# Editing a minibinder against a Caudoviricetes HTH DNA binding domain protein

The target is an HTH DNA binding domain protein from unclassified Caudoviricetes.

Target sequence: MSKQTEIDKLKRRIETLVYENKFLKRENDRLVKKNERMRKKEEQRMKKAEEEEKKELAYFIKQQRTSLDLTRAELARSIGVSSSRLLNYEKGEGRLEGMKEVSEKINDFRKGKNKR

Starting binder sequence: MTEEERRRLIEELVRNAPAVLEVFREDGDEEGARFLERRLRRAKSLEELVEFFLRLFVGNDDALRRLVRRVRERAAA

Structure prediction before any mutation:
């Protein structure tokens, strides 16, 4: 078997690898685009869920204050937050972590009032 | 009211959620009705529904009793 036959085998191998490389590059590009689309959908899903959680917290904060028959100023003073911060939270405007913190302080205040 | 008694009343509200929604809407509490409806559709456990009412009525057993009374009247009609 000649050196020319060995060269021919190598040429066919190179052609196959070039074709496979092109295919893998196209597949990689497709998968990258798919992953980016999936990532954006998940980000939107999480954002929407967070906004719904903030709306529900705002509702509870407002209902809890109203049931205590307190003004925003009175409740804010009792739980140690600013009146403007409490107003924003009742509108659903604020950081979720801060709204959760205030909601817990109101819960604790209500429970302490009932234990008397 | 004991925690056990409060839990029983809240479970009654959960069992009668349609009547609770009617009361919320009569009171003009459309947000409350929307949030309860969302939990009814999405809850995987009774506890998620109970939590809604526990939070709503923390420190206000009188309001809980009043709501239960109104729900019972509708269920009897």
């Amino acid at each position: 078997m000649s050196k020319q036959t060995e060269i021919d085998k190598l040429k066919r191998r190179i052609e196959t690898l070039v074709y496979e490389n092109k295919f893998l590059k196209r597949e990689n590009d497709r998968l990258v685009k798919k992953n980016e689309r999936m990532r954006k959908k998940e980000e939107q899903r999480m954002k929407k869920a967070e906004e719904e959680e903030k709306k529900e917290l705002a509702y509870f904060i407002k209902q809890q204050r109203t049931s205590l028959d307190l003004t925003r100023a009175e409740l804010a003073r009792s739980i140690g937050v600013s009146s403007s911060r409490l107003l924003n939270y009742e509108k659903g405007e604020g950081r979720l972590e801060g709204m959760k913190e205030v909601s817990e302080k109101i819960n604790d205040f209500r429970k302490g009032k009932n234990k008397r | 009211m004991t925690e056990e008694e409060r839990r029983r009343l809240i479970e009654e509200l959960v069992r009668n959620a349609p009547a609770v929604l009617e009361v919320f809407r009569e009171d003009g509490d459309e947000e409350g009705a929307r949030f309860l409806e969302r939990r009814l559709r999405r809850a995987k456990s009774l506890e998620e529904l109970v939590e809604f009412f526990l939070r709503l009525f923390v420190g206000n057993d009188d309001a809980l009793r009043r709501l239960v009374r109104r729900v019972r009247e509708r269920a009897a009609a």

All structures and outcomes here come from comparing predicted complexes, and none has been measured.

## Round 1: F35V and L54R

Against the target, this variant is predicted to perform better than the starting design. In the binder's second helix, F35 rests on target K55, E56 and Y59, and the smaller valine keeps E56 and Y59. Nearby, binder R42 gains a salt bridge to target E52 and binder F52 reaches target E56, although binder R38 comes close to the like charge of target K55.

Position 54, in the binder's third helix, has no lasting contact as either residue. A smaller side chain at 35 may let its neighbours settle closer, but the two edits cannot be separated. Both enter the working design.

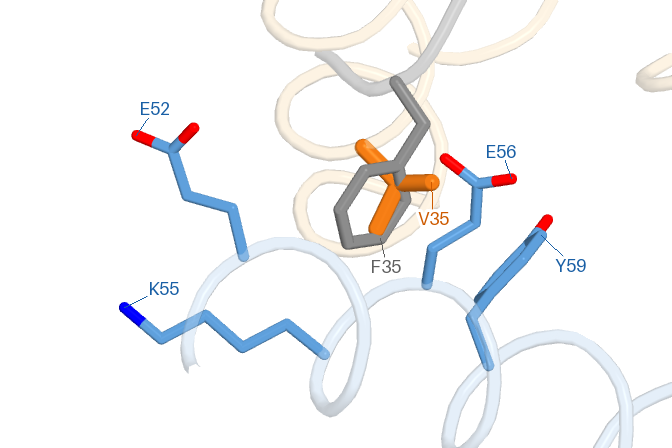
Binder edit F35V beside target E52, K55, E56 and Y59, with the old side chain in gray, the new one in orange and target residues in blue. Only one of the repeated predictions is pictured each time, with dashes for its possible hydrogen bonds; the text goes by what most predictions agree on, which may be fewer bonds.

## Round 2: V35I and R54F

Once these edits are introduced, predicted binding is neither tighter nor weaker. Isoleucine, branched like valine, meets the same target E56 and Y59, and binder position 54 still makes no steady contact. Salt bridges shuffle: binder R34 and R38 pair with target E52, and R38 also with target E56, while binder R42 loses its bridge and binder F52 leaves E56. The changes may roughly cancel, and the working design stays as it is.

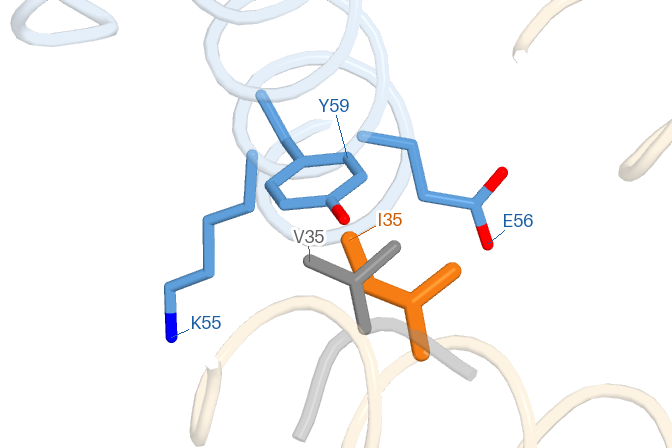
Binder edit V35I with target K55, E56 and Y59.

## Round 3: E31L, R42F and R55N

The binder bearing these edits is expected to engage the target far less tightly than the working design. Before the change, binder E31 lies against target Y59 and binder R42 pairs with target E52. Binder R55, in the third helix, rests on target F60, hydrogen-bonds to S103 and forms a salt bridge with E104.

The variant has no reliable placement on the target. Removing two arginines that face acidic residues is a plausible cause, though no single edit can be blamed. None is kept.

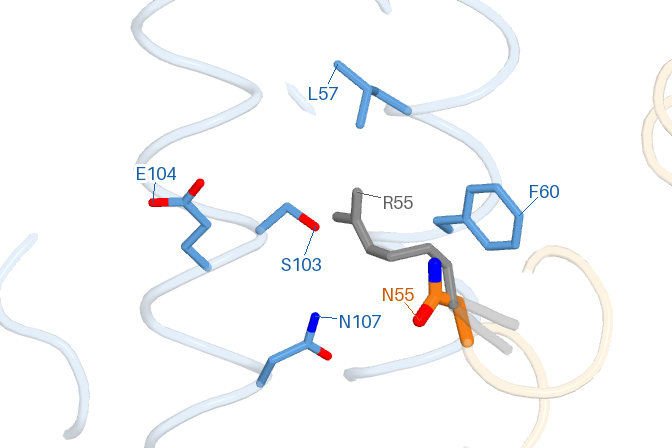
Binder edit R55N with target L57, F60, S103, E104 and N107.

## Round 4: E31L, V35A and R55V

This variant is predicted to perform far worse than the working design, with no dependable bound structure. Alanine offers less surface to target E56 and Y59 than binder V35 does, and valine lacks the reach and charge that binder R55 brings to target S103 and E104. Since E31L accompanies the loss of R55 here too, their effects remain tangled. All three are dropped.

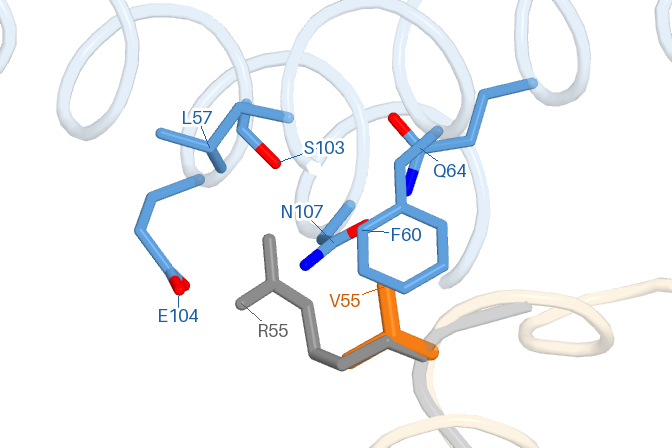
Binder edit R55V, laid onto the earlier design's pose, with target L57, F60, Q64, S103, E104 and N107.

## Round 5: R39V

With R39V alone, the design becomes a far weaker binder in the prediction. Binder R39 extends from the second helix to form a salt bridge with target E56. Valine is short and uncharged, and the complex no longer takes a well-defined shape. This lone edit suggests that the charge pair is an important anchor, so R39 stays.

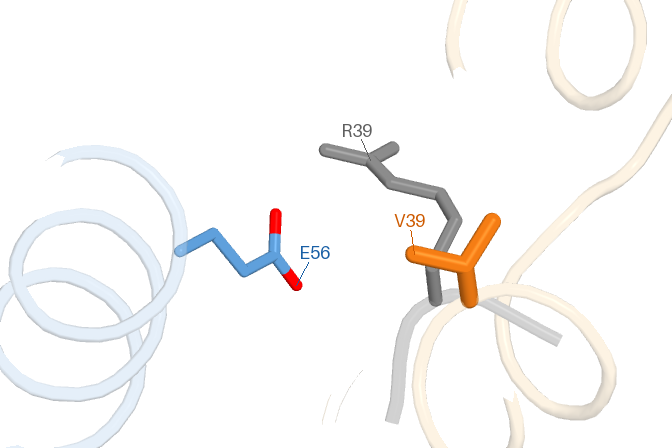
Binder edit R39V with target E56.

## Round 6: R38Y, R42S and F52Y

This binder is modelled to engage the target about as tightly as the working design. Binder Y38 touches target E52 as the arginine did, without placing a positive charge near target K55. Binder S42 gives up the salt bridge to target E52, and binder V35 slips off target Y59. In the third helix, binder Y52 keeps phenylalanine's contacts with target E56 and F60.

Relief from repulsion may offset the losses. Evidently the R42 bridge is dispensable in this combination, but the working design is unchanged.

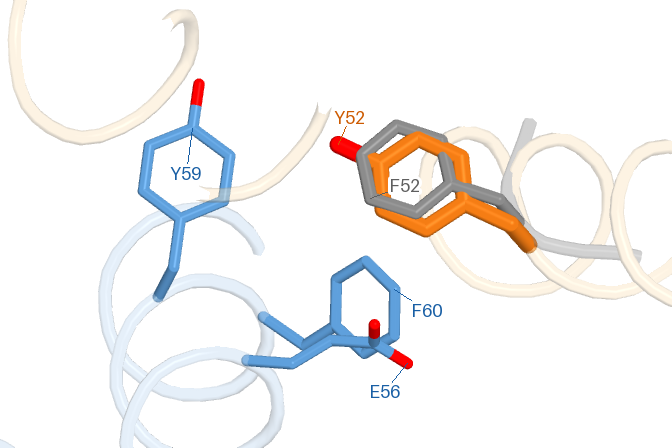
Binder edit F52Y with target E56, Y59 and F60.

## Round 7: R55T and N60W

Against the target, this pair is computed to perform far worse than the working design. Threonine is a poor stand-in for binder R55 and its long reach across target F60 to S103 and E104. Binder N60, in the loop after the third helix, only grazes target S67, R110 and N114, and tryptophan adds considerable bulk there. Either edit could explain why the variant's position is uncertain, and both are discarded.

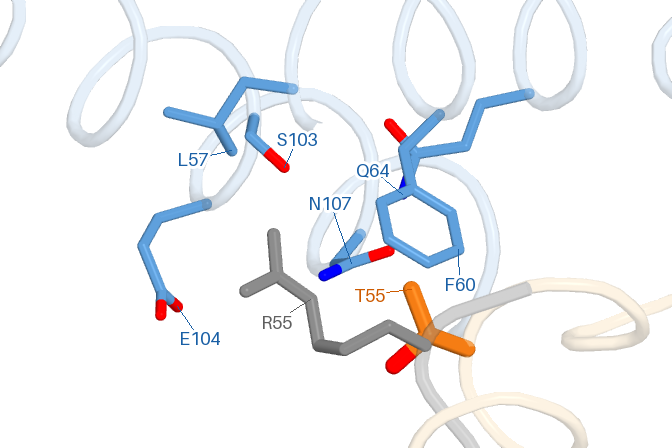
Binder edit R55T with target L57, F60, Q64, S103, E104 and N107.

## Round 8: F52W

Once F52W is introduced, predicted binding becomes far weaker. Binder F52 sits against target E56 and F60, whereas the tryptophan variant finds no convincing way to dock. Tyrosine was accommodated in round 6, so the wider double ring may simply be too big for this spot. F52 remains.

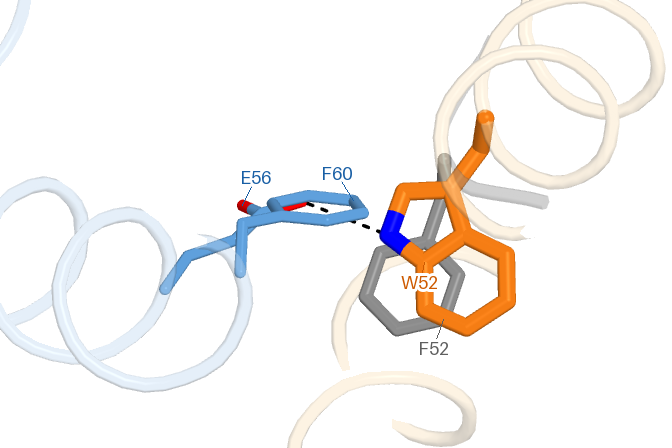
Binder edit F52W with target E56 and F60.

## Round 9: F52V

The binder bearing F52V is expected to hold the target far less tightly than the working design, and its placement is again unreliable. Valine is hydrophobic but probably too short to cover target E56 and F60. Together with the tyrosine and tryptophan results, this suggests that binder position 52 needs something the size of a single aromatic ring. The edit is dropped.

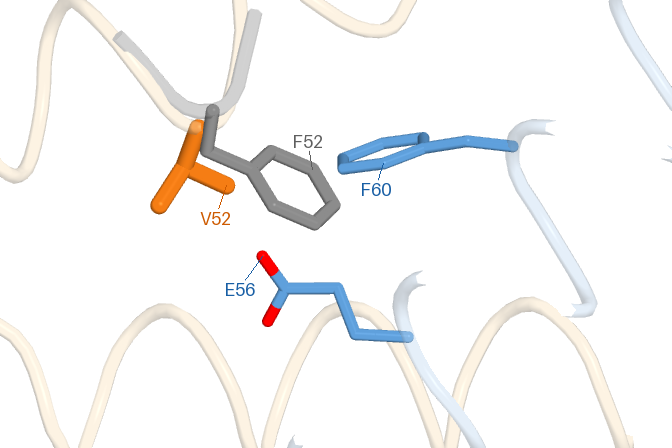
Binder edit F52V, laid onto the earlier design's pose, with target E56 and F60.

## Round 10: V35M, R38D and V58A

This variant is predicted to perform far worse than the working design. Methionine lengthens the binder side chain facing target E56 and Y59. Aspartate at binder position 38 removes a positive charge near target K55 but puts a negative one by target E52. Alanine trims binder V58, a loop residue that leans on target N107 and K111 and hydrogen-bonds through its backbone to R110.

With no trustworthy complex to inspect, crowding, repulsion and lost packing all remain possible causes. None of the edits carries forward.

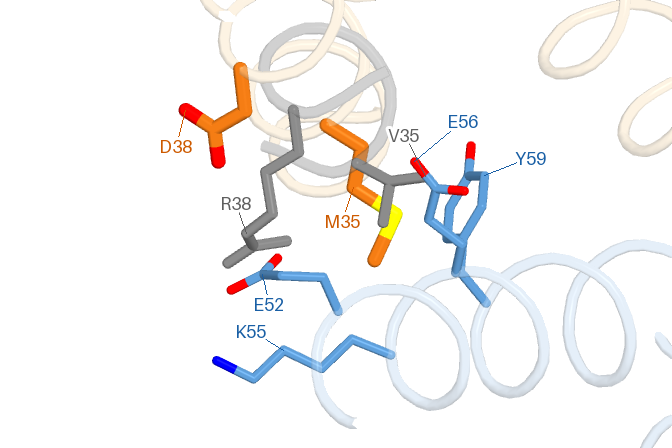
Binder edits V35M and R38D with target E52, K55, E56 and Y59.

## Round 11: L56I and N60W

These edits make the design a far weaker binder in the prediction, without a clear bound arrangement. Binder L56, in the third helix, nestles against target Y59, F60 and Q63. Isoleucine is the same size but branches nearer the backbone, which could spoil that fit. However, N60W again replaces a light touch near target S67 and R110 with a large ring, so the cause is unresolved. Neither is kept.

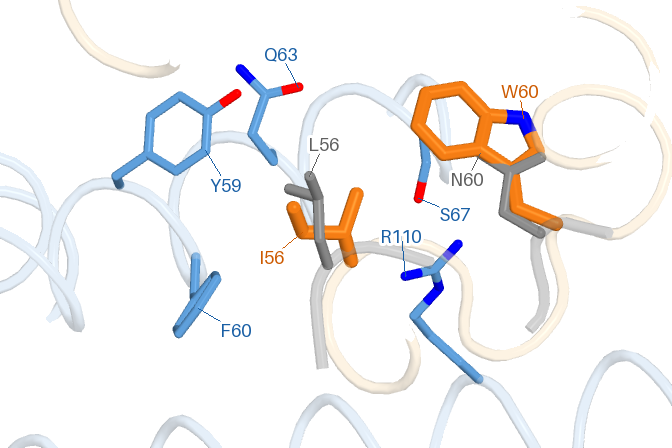
Binder edits L56I and N60W with target Y59, F60, Q63, S67 and R110.

## Round 12: V58F

The binder bearing V58F is predicted to engage the target more tightly than the working design. Phenylalanine keeps valine's contacts with target N107 and K111, and the loop's backbone hydrogen bond switches from target R110 to Q64. Elsewhere, binder R42 picks up a contact with target A49.

The larger ring probably covers more of this surface, since even lysine offers a nonpolar stem to lie against. Here the gain belongs to one edit, and V58F joins the working design.

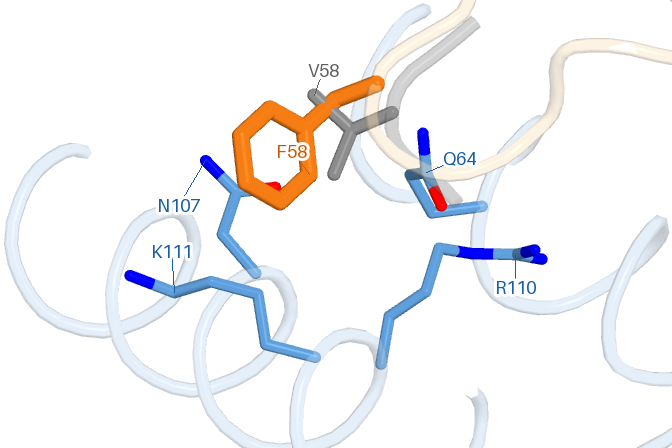
Binder edit V58F with target Q64, N107, R110 and K111.

## Round 13: D29T

Against the target, D29T is computed to perform far worse than the working design. Binder D29, in the loop before the second helix, both touches target Y59 and hydrogen-bonds to it. The threonine variant has no well-supported position on the target. Threonine can form hydrogen bonds too, so the carboxylate's charge or geometry probably matters. D29 stays.

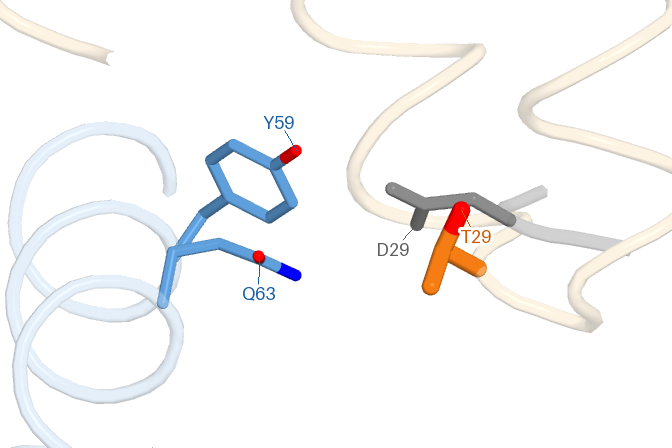
Binder edit D29T with target Y59 and Q63.

## Round 14: E31Y, R38A and N60R

Once these edits are introduced, the design becomes a tighter binder in the prediction. Binder E31 touched target Y59 and formed a salt bridge with K62. Tyrosine gives up that bridge but lies against both target K55 and Y59 and hydrogen-bonds to the K55 backbone, putting its ring and its hydroxyl to use.

Binder A38 only brushes target E52, where the arginine had rested. Binder R42 now touches E52 without a salt bridge, and binder V35 reaches target K55. In the loop, binder R60 settles on target S67, despite the like charge of target R110 nearby. The tyrosine is an appealing explanation, but no variant isolates it. All three enter the working design.

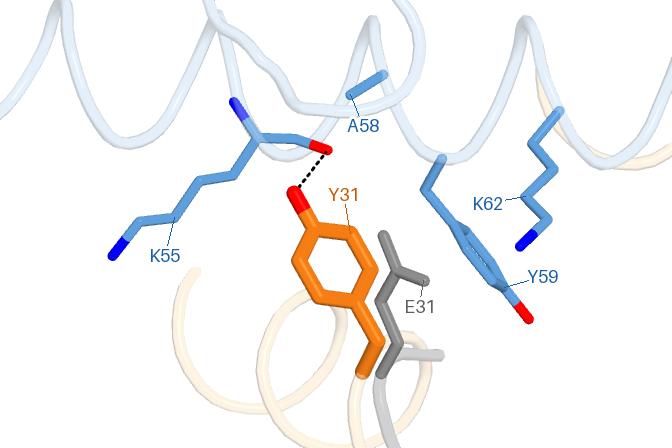
Binder edit E31Y with target K55, A58, Y59 and K62.

## Round 15: F52Y, L56F and F58Y

This binder is expected to engage the target less tightly than the working design. Binder Y52 still meets target E56 and F60, and binder F56 meets the same target Y59, F60 and Q63 as the leucine.

The visible losses are in the loop. Binder Y58 keeps target N107 and the backbone bond to Q64 but loses the contacts F58 has with R110 and K111. Binder G59 also loses its backbone hydrogen bond to target N114, although binder R60 gains contact with target R110. The added hydroxyl at 58 or the bulk at 56 may displace the loop. The edits are set aside.

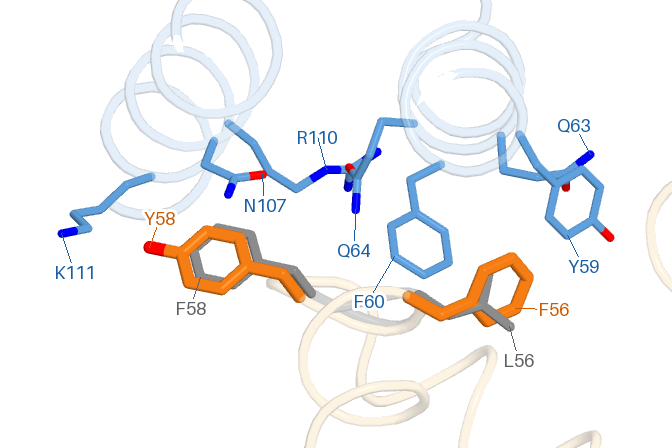
Binder edits L56F and F58Y with target Y59, F60, Q63, Q64, N107, R110 and K111.

## Round 16: Y31F, L56I and G59P

This variant is predicted to perform far worse than the working design and cannot be placed reliably. Phenylalanine removes the hydroxyl available to binder Y31 for bonding to the target K55 backbone. Isoleucine reshapes the side chain facing target Y59, F60 and Q63. Proline restricts the backbone at binder G59, which hydrogen-bonds to target N114. Any of these could be costly, and none is kept.

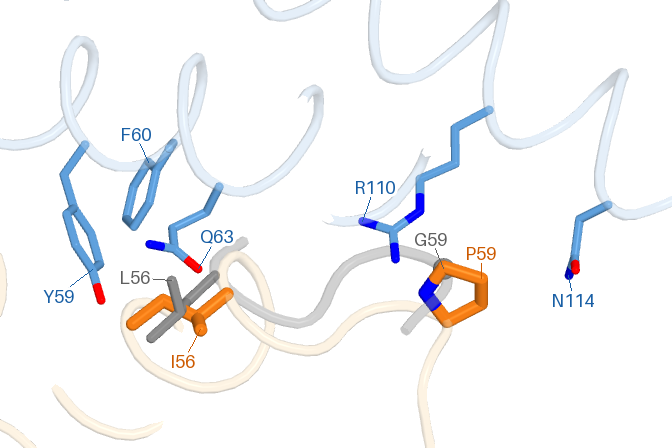
Binder edits L56I and G59P with target Y59, F60, Q63, R110 and N114.

## Round 17: D29V and G32V

With these two valines, modelled binding becomes far weaker and the complex is poorly defined. Valine cannot supply the side-chain hydrogen bond from binder D29 to target Y59, in keeping with round 13. Binder G32, in the second helix, only skims that tyrosine, and a branched side chain there might crowd it. Both edits are dropped.

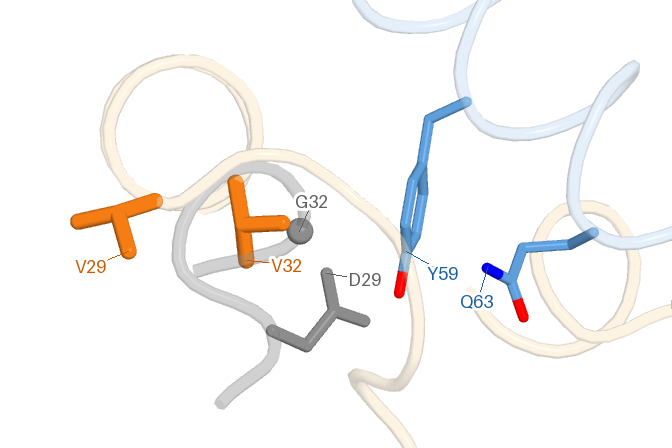
Binder edits D29V and G32V, laid onto the earlier design's pose, with target Y59 and Q63.

## Round 18: R55N and G59K

The binder bearing these edits is predicted to engage the target far less tightly than the working design, with no credible docked structure. By now binder R55 only rests on target F60, and asparagine offers less surface for that. Lysine replaces binder G59, whose backbone bonds to target N114, and may both restrict the loop and repel target R110 and K111. The two effects cannot be separated, and neither edit is kept.

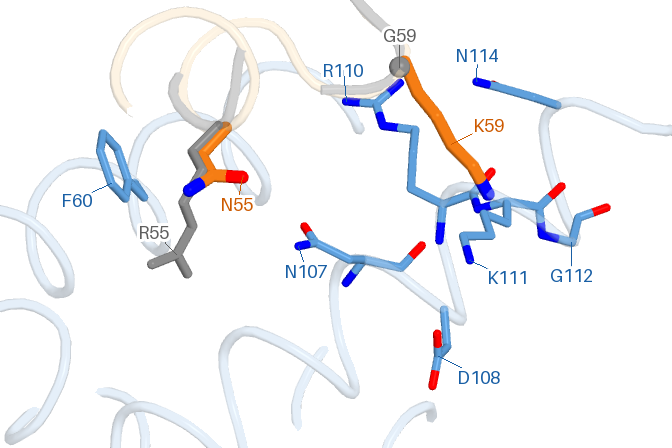
Binder edits R55N and G59K, laid onto the earlier design's pose, with target F60, N107, R110, K111 and N114.

## What this target wants from a binder

The best design is the one from round 14, carrying E31Y, F35V, R38A, L54R, V58F and N60R. It is predicted to bind far better than the starting design, with a confidently modelled interface.

Final binder sequence: MTEEERRRLIEELVRNAPAVLEVFREDGDEYGARVLEARLRRAKSLEELVEFFRRLFFGRDDALRRLVRRVRERAAA

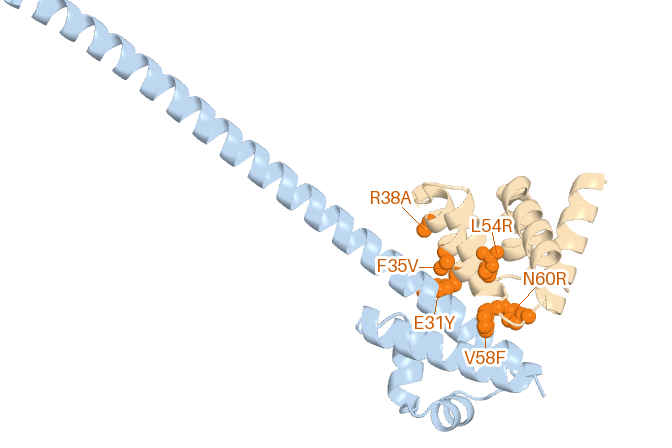
The whole final complex, with the target in pale blue, the binder in pale orange and side chains that differ from the start as orange spheres.

Around target K55, E56 and Y59, the predictions favor a binder with aspartate at 29 to hydrogen-bond to Y59 and arginine at 39 to pair with E56. Single edits support both. Tyrosine at 31 and a compact branched residue at 35 also suit this patch, though that evidence comes from combined edits. Binder R42 finishes paired with target E56, but positions 38, 42 and 54 appear more forgiving.

Against target F60, they favor a single aromatic ring at binder position 52, flanked by R55 and L56. Every variant replacing either of those two fares worse in the predictions, although always alongside other edits.

In the binder's loop, they favor phenylalanine at 58 against target N107, R110 and K111, with its backbone bonded to Q64. Glycine at 59 preserves the bond to target N114, and arginine at 60 is accommodated against target S67.

The clearest things to avoid are threonine at binder position 29, valine at 39, and tryptophan or valine at 52, each of which sharply weakens predicted binding on its own. Shortening binder R55, replacing G59 and putting tryptophan at 60 also look risky, on less direct evidence.